Target, a TetR/AcrR family transcriptional regulator from unclassified Paenibacillus (possibly one domain of it): MIIGTYGTKYDLFFSAIQLYIGDKIEAVVHLLSQPGSIKEAITMIFNESVRVLTDPKLSKECFIMNSAIEQVPHHHEIKVFISANTERLELAFYNALVRAQKEGELHSTESELLSIARFLNHARLSLTLTAKTAASPEVLKDVVRTTLSILD

Starting design, a 73-residue minibinder: DDDDAEMGALIKQIRRGYRGSKNSEVKQKLLEILMMLAENPDMTLDDGMEMFAEVAAEAADADDDDDDDDDDD

The predicted pose of the binder on its target:
């Protein structure tokens, strides 16, 4: 079924997207902003993603995310919201990596930190596709382990 | 016209309840109300308002489990 460009059904749907996706991004941004090990924070973020993607009780969350992605080409406001939050999350990863470098936790050069932030954000989003292609929890955990090795 | 305003008010109440809650089950139920109203042509505004009232009552009961029965002097 079809969500129109405007109207009450669109408002209801966009509200659900804003609440759910906004809530998830705020949680990640908050965790990345806390003092302490950034490697631990990023590990917690990715482990939580695997937990959510492999828990059948959380199917509504998967449905909302999939519905938002399907609507991006059709609704400018949804595209803007998704894009702005993706950029916000990339910046949060970047700032956390800069802090970790300054504190001596990471040995990556400053020029590499933005690329690592982009990669981490990409890897976080791509886990959803991997899970949808019937990947086992073992495959998802293996992908996460390799992903996190970029921080070594 | 009046239905649009009442739906807007319900959406605002759901948003407020969602942002104010730390209970993941409450949050999930609030999202369900929005999605059912959006996708189910047979669901009415009154149905949505009734579901919201039920979620709000459940949230209030969960918050009051010990304080209602205690005589603090």
């Amino acid at each position: 079924m079809i969500i129109g460009t405007y109207g009450t059904k669109y408002d209801l749907f966009f509200s659900a997207i804003q609440l759910y996706i906004g809530d998830k991004i705020e949680a990640v941004v908050h965790l990345l902003s806390q003092p302490g090990s950034i490697k631990e924070a990023i590990t917690m973020i990715f482990n939580e993603s695997v937990r959510v993607l492999t828990d059948p009780k959380l199917s509504k969350e998967c449905f909302i995310m999939n519905s938002a992605i399907e609507q991006v080409p059709h609704h400018h406001e949804i595209k803007v919201f998704i894009s702005a939050n993706t950029e916000r999350l990339e910046l949060a990863f970047y700032n956390a990596l800069v802090r970790a470098q300054k504190e001596g936790e990471l040995h990556s050069t400053e020029s590499e930190l933005l690329s690592i932030a982009r990669f981490l954000n990409h890897a976080r989003l791509s886990l959803t596709l991997t899970a949808k292609t019937a990947a086992s929890p073992e495959v998802l955990k293996d992908v996460v382990r390799t992903t996190l090795s970029i921080l070594d | 016209d009046d239905d649009d305003a009442e739906m807007g008010a319900l959406i605002k109440q759901i948003r407020r309840g969602y942002r104010g809650s730390k209970n993941s089950e409450v949050k999930q139920k609030l999202l369900e109300i929005l999605m059912m109203l959006a996708e189910n042509p047979d669901m009415t505004l009154d149905d949505g308002m009734e579901m919201f009232a039920e979620v709000a009552a459940e949230a209030a009961d969960a918050d009051d489990d010990d304080d209602d029965d205690d005589d603090d002097d």

All structures and effects described here are computed; none has been measured in an experiment.

## Y18F

In helix 1 of the binder, Y18 lies against the target's L19 and D23 and also hydrogen-bonds to D23. The replacement Y18F keeps the ring but removes the hydroxyl, and with it that hydrogen bond. Does the loss weaken the design?

No: predicted binding is stronger, and F18 is carried forward into the baseline. F18 still lies against L19 and D23. Nearby, K27 now packs against D23 as well as pairing with its charge, and Q28 gains a hydrogen bond to the target's E61, while E32 loses its contact with K60. A likely reason is that the ring does most of the work here, and a purely nonpolar one suits L19 well.

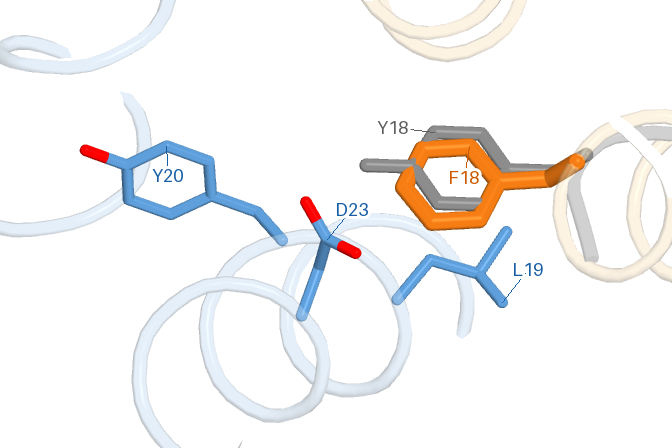
Close-up of Y18F, with the old side chain in gray, the new one in orange and the target's L19, Y20 and D23 in blue. The close-ups each come from a single predicted structure, whose polar contacts are dashed; the text counts only contacts that most of the models share.

## R15A, K27Q and L31M

Three replacements arrive together. R15, in helix 1, hydrogen-bonds to the target's Q18 and packs on L19. K27, in helix 2, forms a salt bridge with D23. L31, further along helix 2, sits among A16, L19 and Y20. How does the design fare with a small residue, a neutral one and a different nonpolar one in their places?

The trio is predicted to be strongly deleterious, and the baseline stands. The model no longer places the binder reliably, so no new contacts can be read. Two positive charges disappear at once, one of them paired with D23, and this probably contributes; the share of each replacement remains unknown.

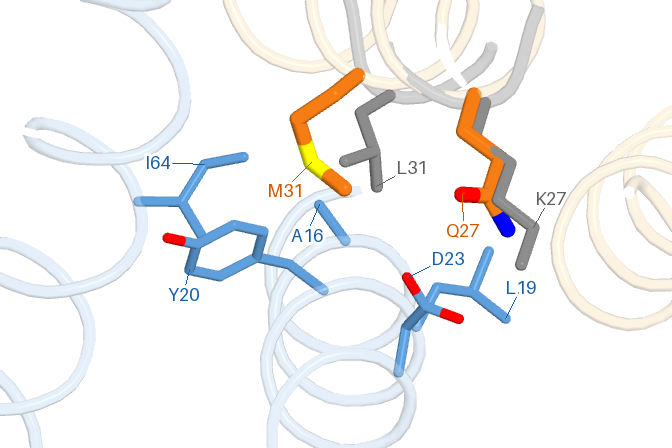
Close-up of L31M and K27Q, laid onto the earlier design's pose, with the target's A16, L19, Y20, D23 and I64.

## L34F

L34 is in the middle of helix 2, against the target's S15 and A16. L34F exchanges it for a larger, aromatic side chain. Is more nonpolar surface an advantage at this spot?

It is computed to be highly unfavorable. The baseline keeps L34, and the new design has no dependable pose from which to read contacts. Since this is a single replacement, the effect belongs to it alone. F is bulkier than L, so the likeliest explanation is a lack of room beside S15 and A16.

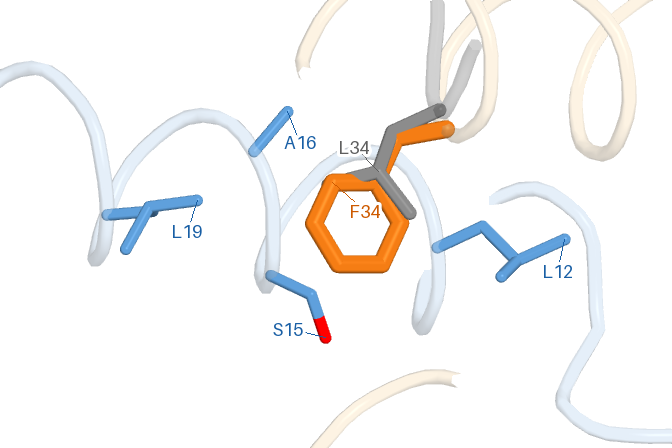
Close-up of L34F with the target's L12, S15, A16 and L19.

## I11V, A38V and E39T

Here I11 (helix 1) touches the target's D11 and L12, A38 (helix 2) touches L12, and E39 (helix 2) lies against F63. The replacements shorten the first side chain, enlarge the second and remove the charge of the third. What is the combined effect?

Predicted binding is much weaker, so none of the three is kept. V11 holds on to L12 but loses D11, V38 adds F13 to L12, and T39 stays on F63. Elsewhere, K27 no longer packs on D23, nor M35 on A16. The smaller V11 may simply reach less of the target, but the three effects cannot be separated.

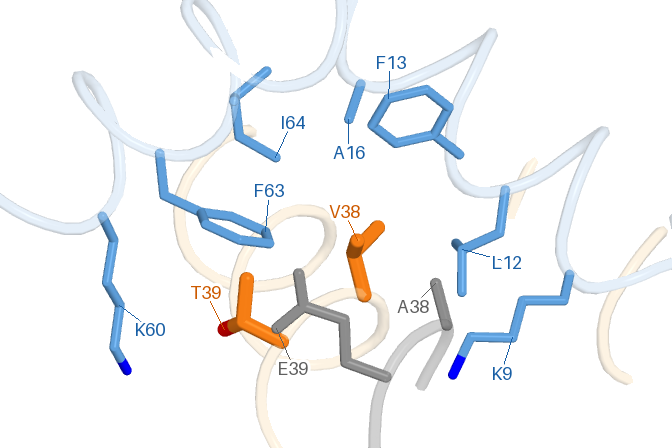
Close-up of A38V and E39T with the target's K9, L12, F13, A16, K60, F63 and I64.

## E39I

The baseline still has E39 packed against the target's F63. E39I, now the only change, puts a branched nonpolar side chain next to that aromatic ring. Does a greasy residue do better there than a charged one?

This one is predicted to impair binding, though not drastically, and E39 stays. I39 finds no lasting contact with the target. M35 moves from F63 to M65, K27 stops packing on D23, and the backbone of L37 gains a hydrogen bond to K9. It seems that being nonpolar is not enough at position 39 if the side chain fails to meet F63.

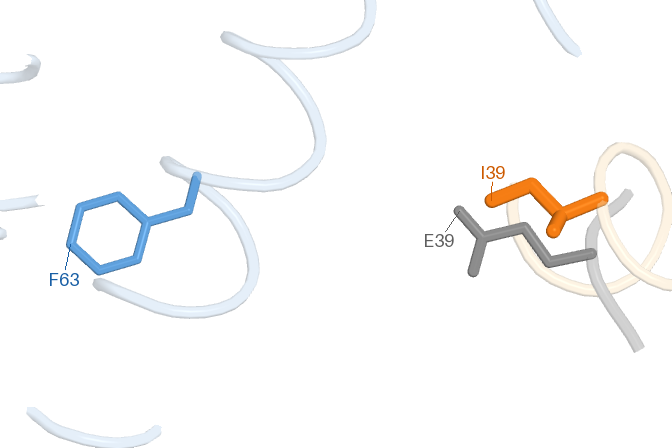
Close-up of E39I with the target's F63.

## M7I, E39K and D66E

M7, near the start of helix 1, packs on the target's T8 and L12. E39 is on F63 as before, and D66 lies in the binder's acidic tail, away from the target. The replacements are one nonpolar residue for another, a reversal of charge, and one acid for another. Where does that leave the design?

Roughly where it was: the set is predicted to be neutral, and the baseline does not change. I7 keeps T8 and L12 and adds I3, while K39 trades F63 for F13. R15 gains contacts with S15 and E32 with K60, but Q28 loses its hydrogen bond to E61. Gains and losses may offset one another. M7I, at least, preserves the nonpolar character of its site.

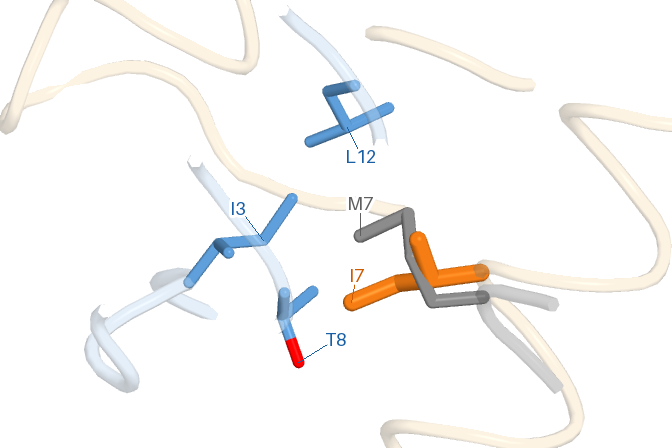
Close-up of M7I with the target's I3, T8 and L12.

## R15P, F18M and E39A

Two helix 1 residues change together with one from helix 2. R15 hydrogen-bonds to the target's Q18 and covers L19, F18 packs on L19 and D23, and E39 touches F63. Can the design do without the charge at 15, the ring at 18 and the longer side chain at 39?

Apparently not. The combination is computed to be very unfavorable, with no trustworthy pose, and all three replacements are dropped. P15 cannot supply the charge and polar contact of R15, and M18 lacks an aromatic ring, so both are plausible culprits, but nothing here tells them apart.

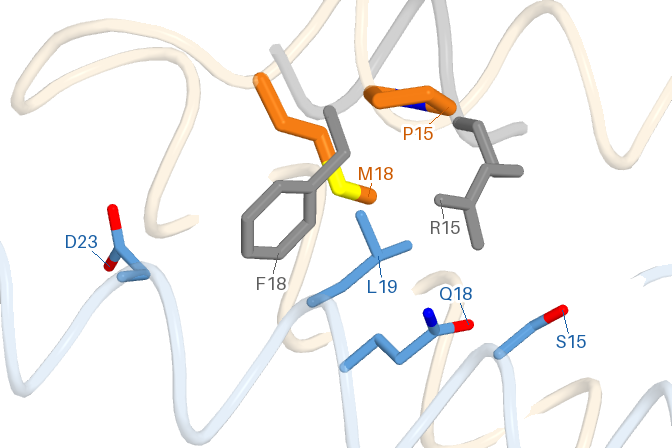
Close-up of R15P and F18M, laid onto the earlier design's pose, with the target's S15, Q18, L19 and D23.

## A38Q

A38 is a small residue on helix 2 that touches the target's L12. A38Q makes it longer and polar. Do the extra atoms help?

They bring contacts, yet predicted binding is weaker, and A38 remains in the baseline. Q38 reaches both L12 and F13, R15 gains a hydrogen bond to S15, and E32 returns to K60. The probable cost is polarity: an amide pressed against two nonpolar side chains gains little from them. More contacts do not guarantee a better design.

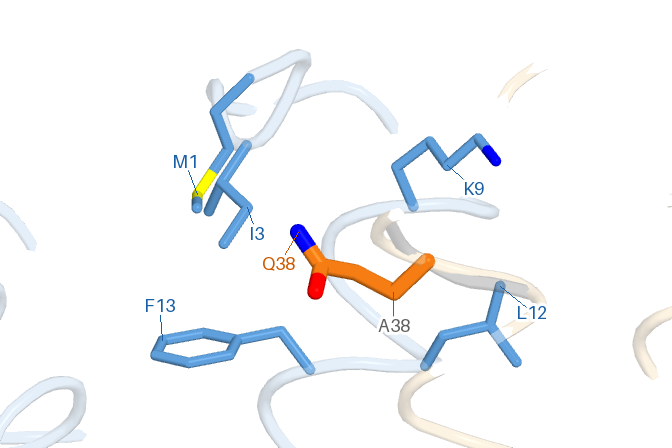
Close-up of A38Q with the target's M1, I3, K9, L12 and F13.

## D4H and L34M

D4, at the start of helix 1, hydrogen-bonds to the target's T8, and L34 packs on S15 and A16. D4H removes a negative charge, while L34M swaps one nonpolar side chain for a more flexible one. Is either position forgiving?

The pair is predicted to impair binding severely, so D4 and L34 both stay. H4 loses T8 and only comes near G7, whereas M34 still covers S15 and A16. Two hydrogen bonds vanish elsewhere, R15 to Q18 and Q28 to E61. Fewer polar contacts could account for much of the drop, but which replacement triggers it is unclear.

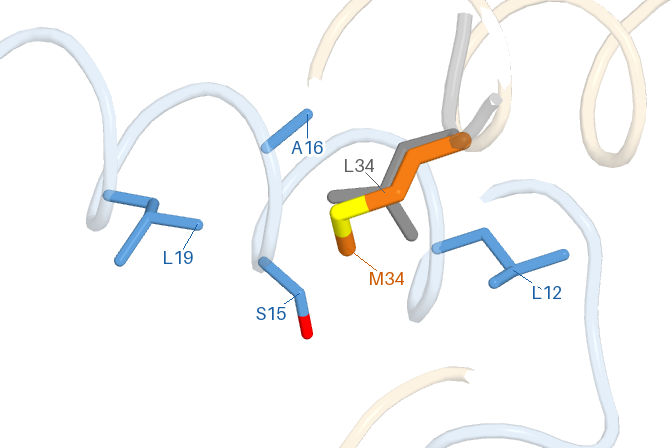
Close-up of L34M with the target's L12, S15, A16 and L19.

## M35E

M35, in helix 2, fills a mostly nonpolar area formed by the target's A16, F63 and I64. M35E puts a negative charge there. Can the site accept it?

It is computed to be highly unfavorable, and M35 is retained. E35 keeps F63 but loses A16 and I64, and Q28 no longer bonds to E61. The natural inference is that a charged group is poorly matched to nonpolar neighbors.

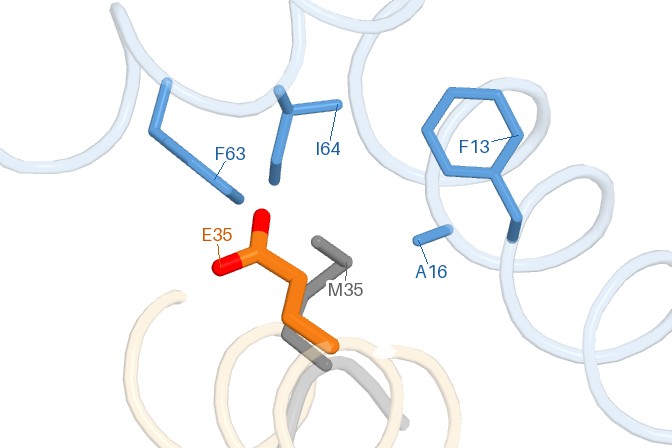
Close-up of M35E with the target's F13, A16, F63 and I64.

## M35G

The same position is tested again, with the same baseline contacts to A16, F63 and I64. This time M35G removes the side chain altogether. If charge is left out of the question, does an empty site do any harm?

A great deal: predicted binding is far weaker, no reliable pose emerges, and M35 stays once more. G35 has nothing with which to cover A16, F63 and I64. Taken with M35E, this suggests that the site needs a side chain that is both large and nonpolar.

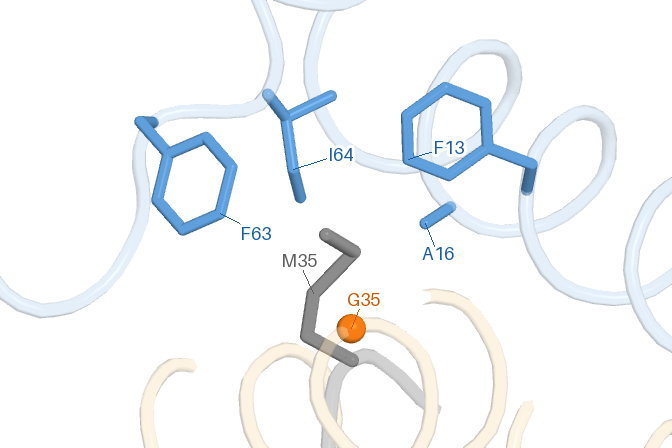
Close-up of M35G with the target's F13, A16, F63 and I64.

## Q28S and E39F

Q28, in helix 2, hydrogen-bonds to the target's E61, and E39 packs on F63. Q28S shortens the first, while E39F places an aromatic ring at the second. Which matters more, the hydrogen bond given up or the ring gained?

The design as a whole is predicted to improve binding, and both replacements enter the baseline. F39 now packs on F13 as well as F63, S28 sits only loosely near K60 and E61, and E32 touches K60 again. An aromatic side chain beside two others is a reasonable explanation, particularly as I39 made no such contact, but the pair was not tested separately.

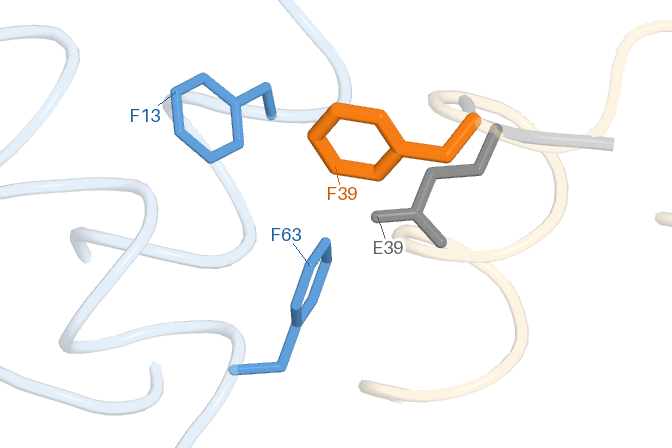
Close-up of E39F with the target's F13 and F63.

## D1L and L37N

D1, at the binder's very beginning, has no steady contact. L37, in helix 2, packs on the target's I3 and L12, and its backbone hydrogen-bonds to K9. D1L adds a nonpolar side chain at the end; L37N makes a buried one polar. Does the surviving backbone bond hold the design together?

The bond does survive, but the pair is predicted to be strongly deleterious and is discarded. N37 keeps L12 and loses I3, the backbone of N40 adds its own hydrogen bond to K9, and L1 touches nothing. Polar N is probably a poor partner for I3 and L12, although a share from D1L cannot be excluded.

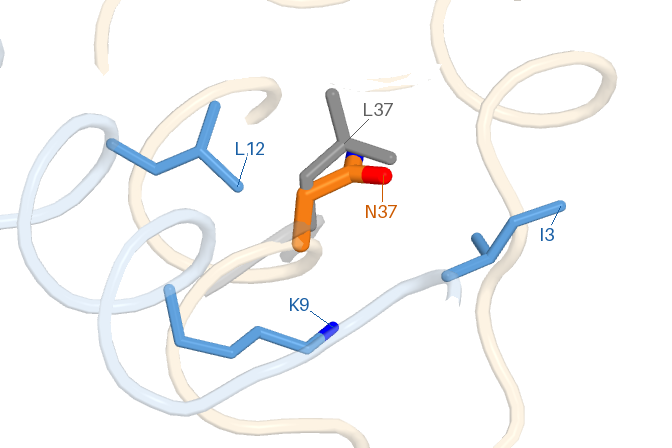
Close-up of L37N with the target's I3, K9 and L12.

## D4V and I11L

In the current baseline D4 is only just within reach of the target's T8, and I11 packs on D11 and L12. D4V removes a charge, and I11L merely rearranges a nonpolar side chain of the same size. Are changes this modest tolerated?

Predicted binding is much weaker, and D4 and I11 are kept. The whole binder shifts on the target. L11 loses D11, E32 loses K60, and both M35 and F39 leave F63, turning to M65 and A68. The loss of those F63 contacts fits the result, but the contacts do not show which replacement moves the binder.

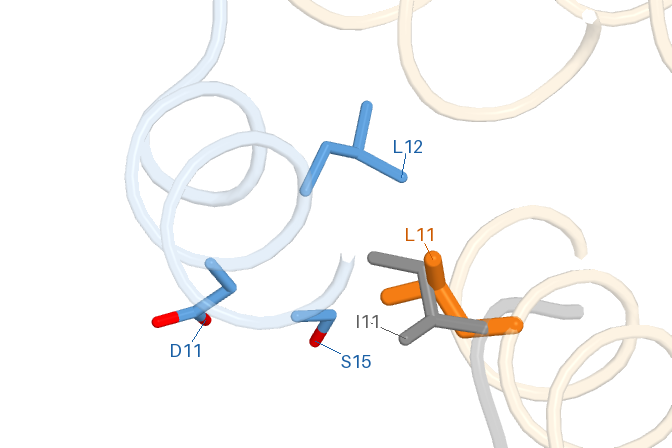
Close-up of I11L with the target's D11, L12 and S15.

## S28E and P41W

S28 lies near the target's K60 and E61, and P41, in the loop after helix 2, is close to I2. S28E introduces a negative charge between a basic and an acidic residue, and P41W a very large ring. Does K60 attract more than E61 repels?

The outcome is strongly unfavorable by computation, without a dependable pose, so S28 and P41 remain. Repulsion between E28 and E61 is one possible cause and the bulk of W41 another; the two cannot be told apart.

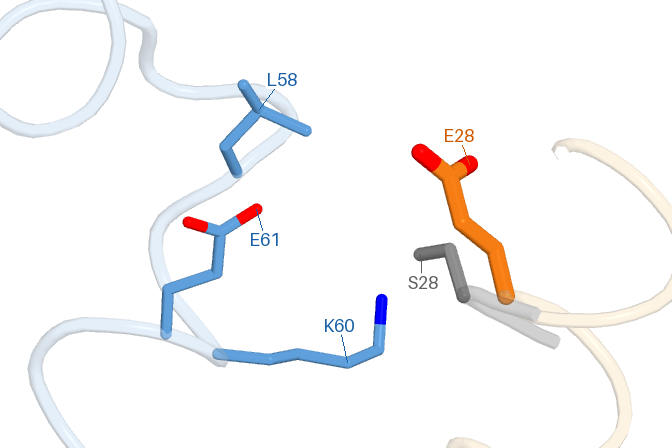
Close-up of S28E with the target's L58, K60 and E61.

## M7I, G8R and E25D

M7 packs on the target's T8 and L12, while G8, next to it in helix 1, and E25, in helix 2, have no steady contact. M7I returns in new company: G8R adds a long positive side chain, and E25D shortens an acid. What can a residue that touches nothing become?

The set is predicted to be beneficial, and all three replacements join the baseline. R8 packs on T8 and forms a salt bridge with D11, I7 keeps T8 and L12, and D4 now packs on T8. D25 still touches nothing. The new pairing of opposite charges is the likeliest source of the gain, though the three were not tested singly.

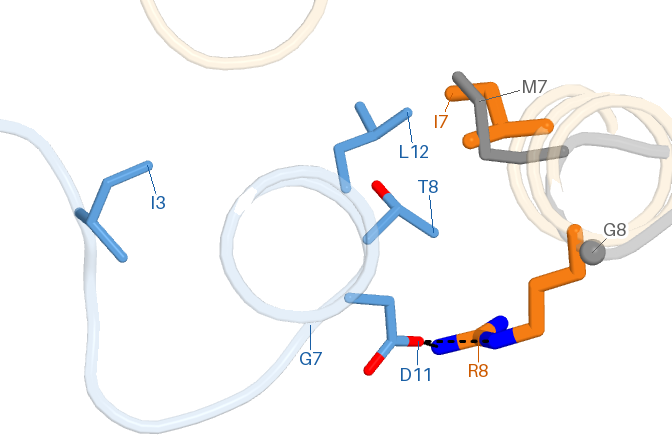
Close-up of M7I and G8R with the target's I3, G7, T8, D11 and L12.

## A9K, A57K and E58L

None of these positions, one in helix 1 and two in helix 3, contacts the target. The replacements add two positive charges and remove a negative one. Should changes away from the interface matter?

Here they do: predicted binding is weaker, and all three are rejected. The new side chains touch nothing either, but S28 loses a hydrogen bond to K60, L31 loses A16, and E32 loses K60. D4, M35 and A38 pick up contacts with T8, M65 and L12. The contacts do not explain how such distant changes cause this.

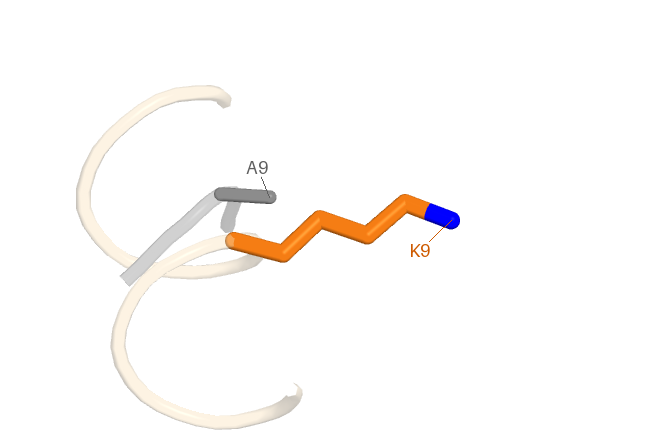
Close-up of A9K, with no target residue near enough to be drawn.

## K22R, A56E and D68L

Again no contacts are at stake: K22 is in the loop between helices 1 and 2, A56 in helix 3, and D68 in the tail. One basic residue replaces another, an acid is added, and an acid is lost. Does this group also disturb the interface?

It is predicted to be neutral, and the baseline is unchanged. None of the new side chains meets the target, which agrees with the absence of any clear effect.

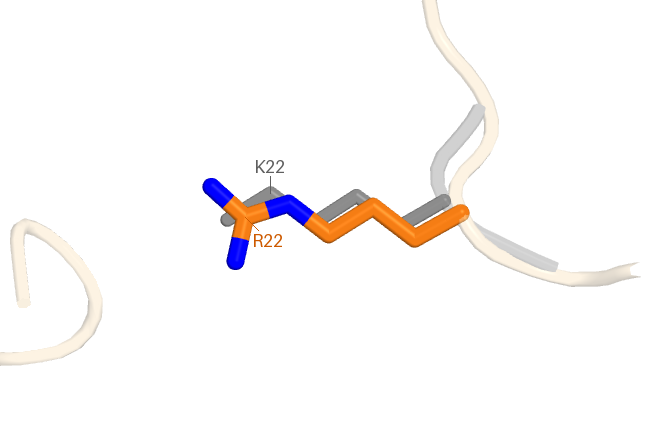
Close-up of K22R, with no target residue near enough to be drawn.

## E32D

E32, in helix 2, packs on the target's K60. E32D keeps the negative charge on a shorter side chain. Does one carbon less make a difference?

Hardly any: predicted binding is about the same, and E32 stays. D32 packs on K60 and also forms a salt bridge with it, and F39 gains M1. Since either acid can face a basic K60, similar results are unsurprising, but the added salt bridge brings no clear benefit.

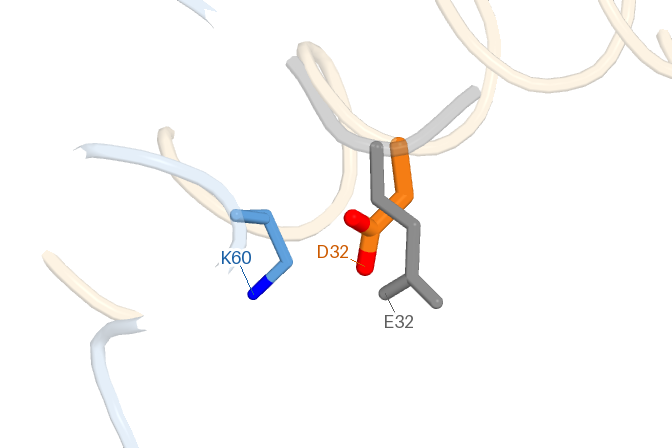
Close-up of E32D with the target's K60.

## What this target wants from a binder

The best design overall is the baseline that carries Y18F, Q28S, E39F, M7I, G8R and E25D, with predicted binding far stronger than at the start: DDDDAEIRALIKQIRRGFRGSKNSDVKSKLLEILMMLAFNPDMTLDDGMEMFAEVAAEAADADDDDDDDDDDD

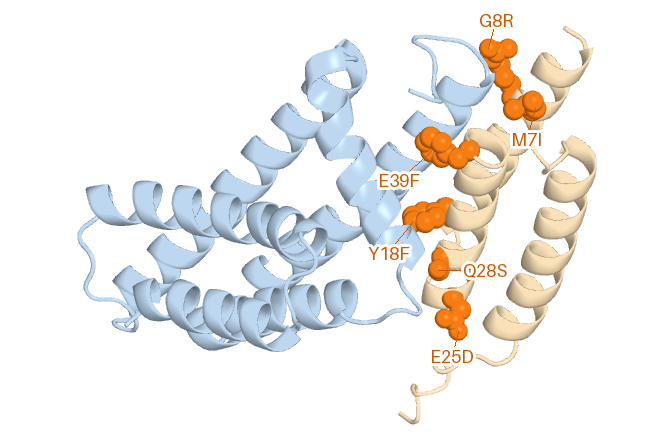
The whole final complex, with the target in pale blue, the binder in pale orange and the side chains that differ from the start as orange spheres.

The predictions favor a nonpolar core on helix 2. Position 35 needs a large, nonpolar side chain, since both E and G fail there alone. Position 34 favors L: F alone is much worse, and M fails in company with D4H. Position 38 is best left small, and L at 31 and 37 has no successful substitute here. Position 39 appears to favor an aromatic ring that reaches F13 and F63, although F39 arrived together with Q28S.

On helix 1, F at 18 is predicted to be better than Y. I at 11 is the safest choice, as V and L both appear only in failing groups, and either M or I serves at 7.

Around this core, charges should match the target's: R8 with D11, K27 with D23, and an acid at 32 with K60. R15 and D4 are also worth keeping, though their replacements were tested only in groups.

What to avoid is charge or polarity against the nonpolar patch, extra bulk at 34, and the assumption that more contacts mean better predicted binding. Positions away from the target are not automatically free either: one such group is predicted to be neutral, another harmful.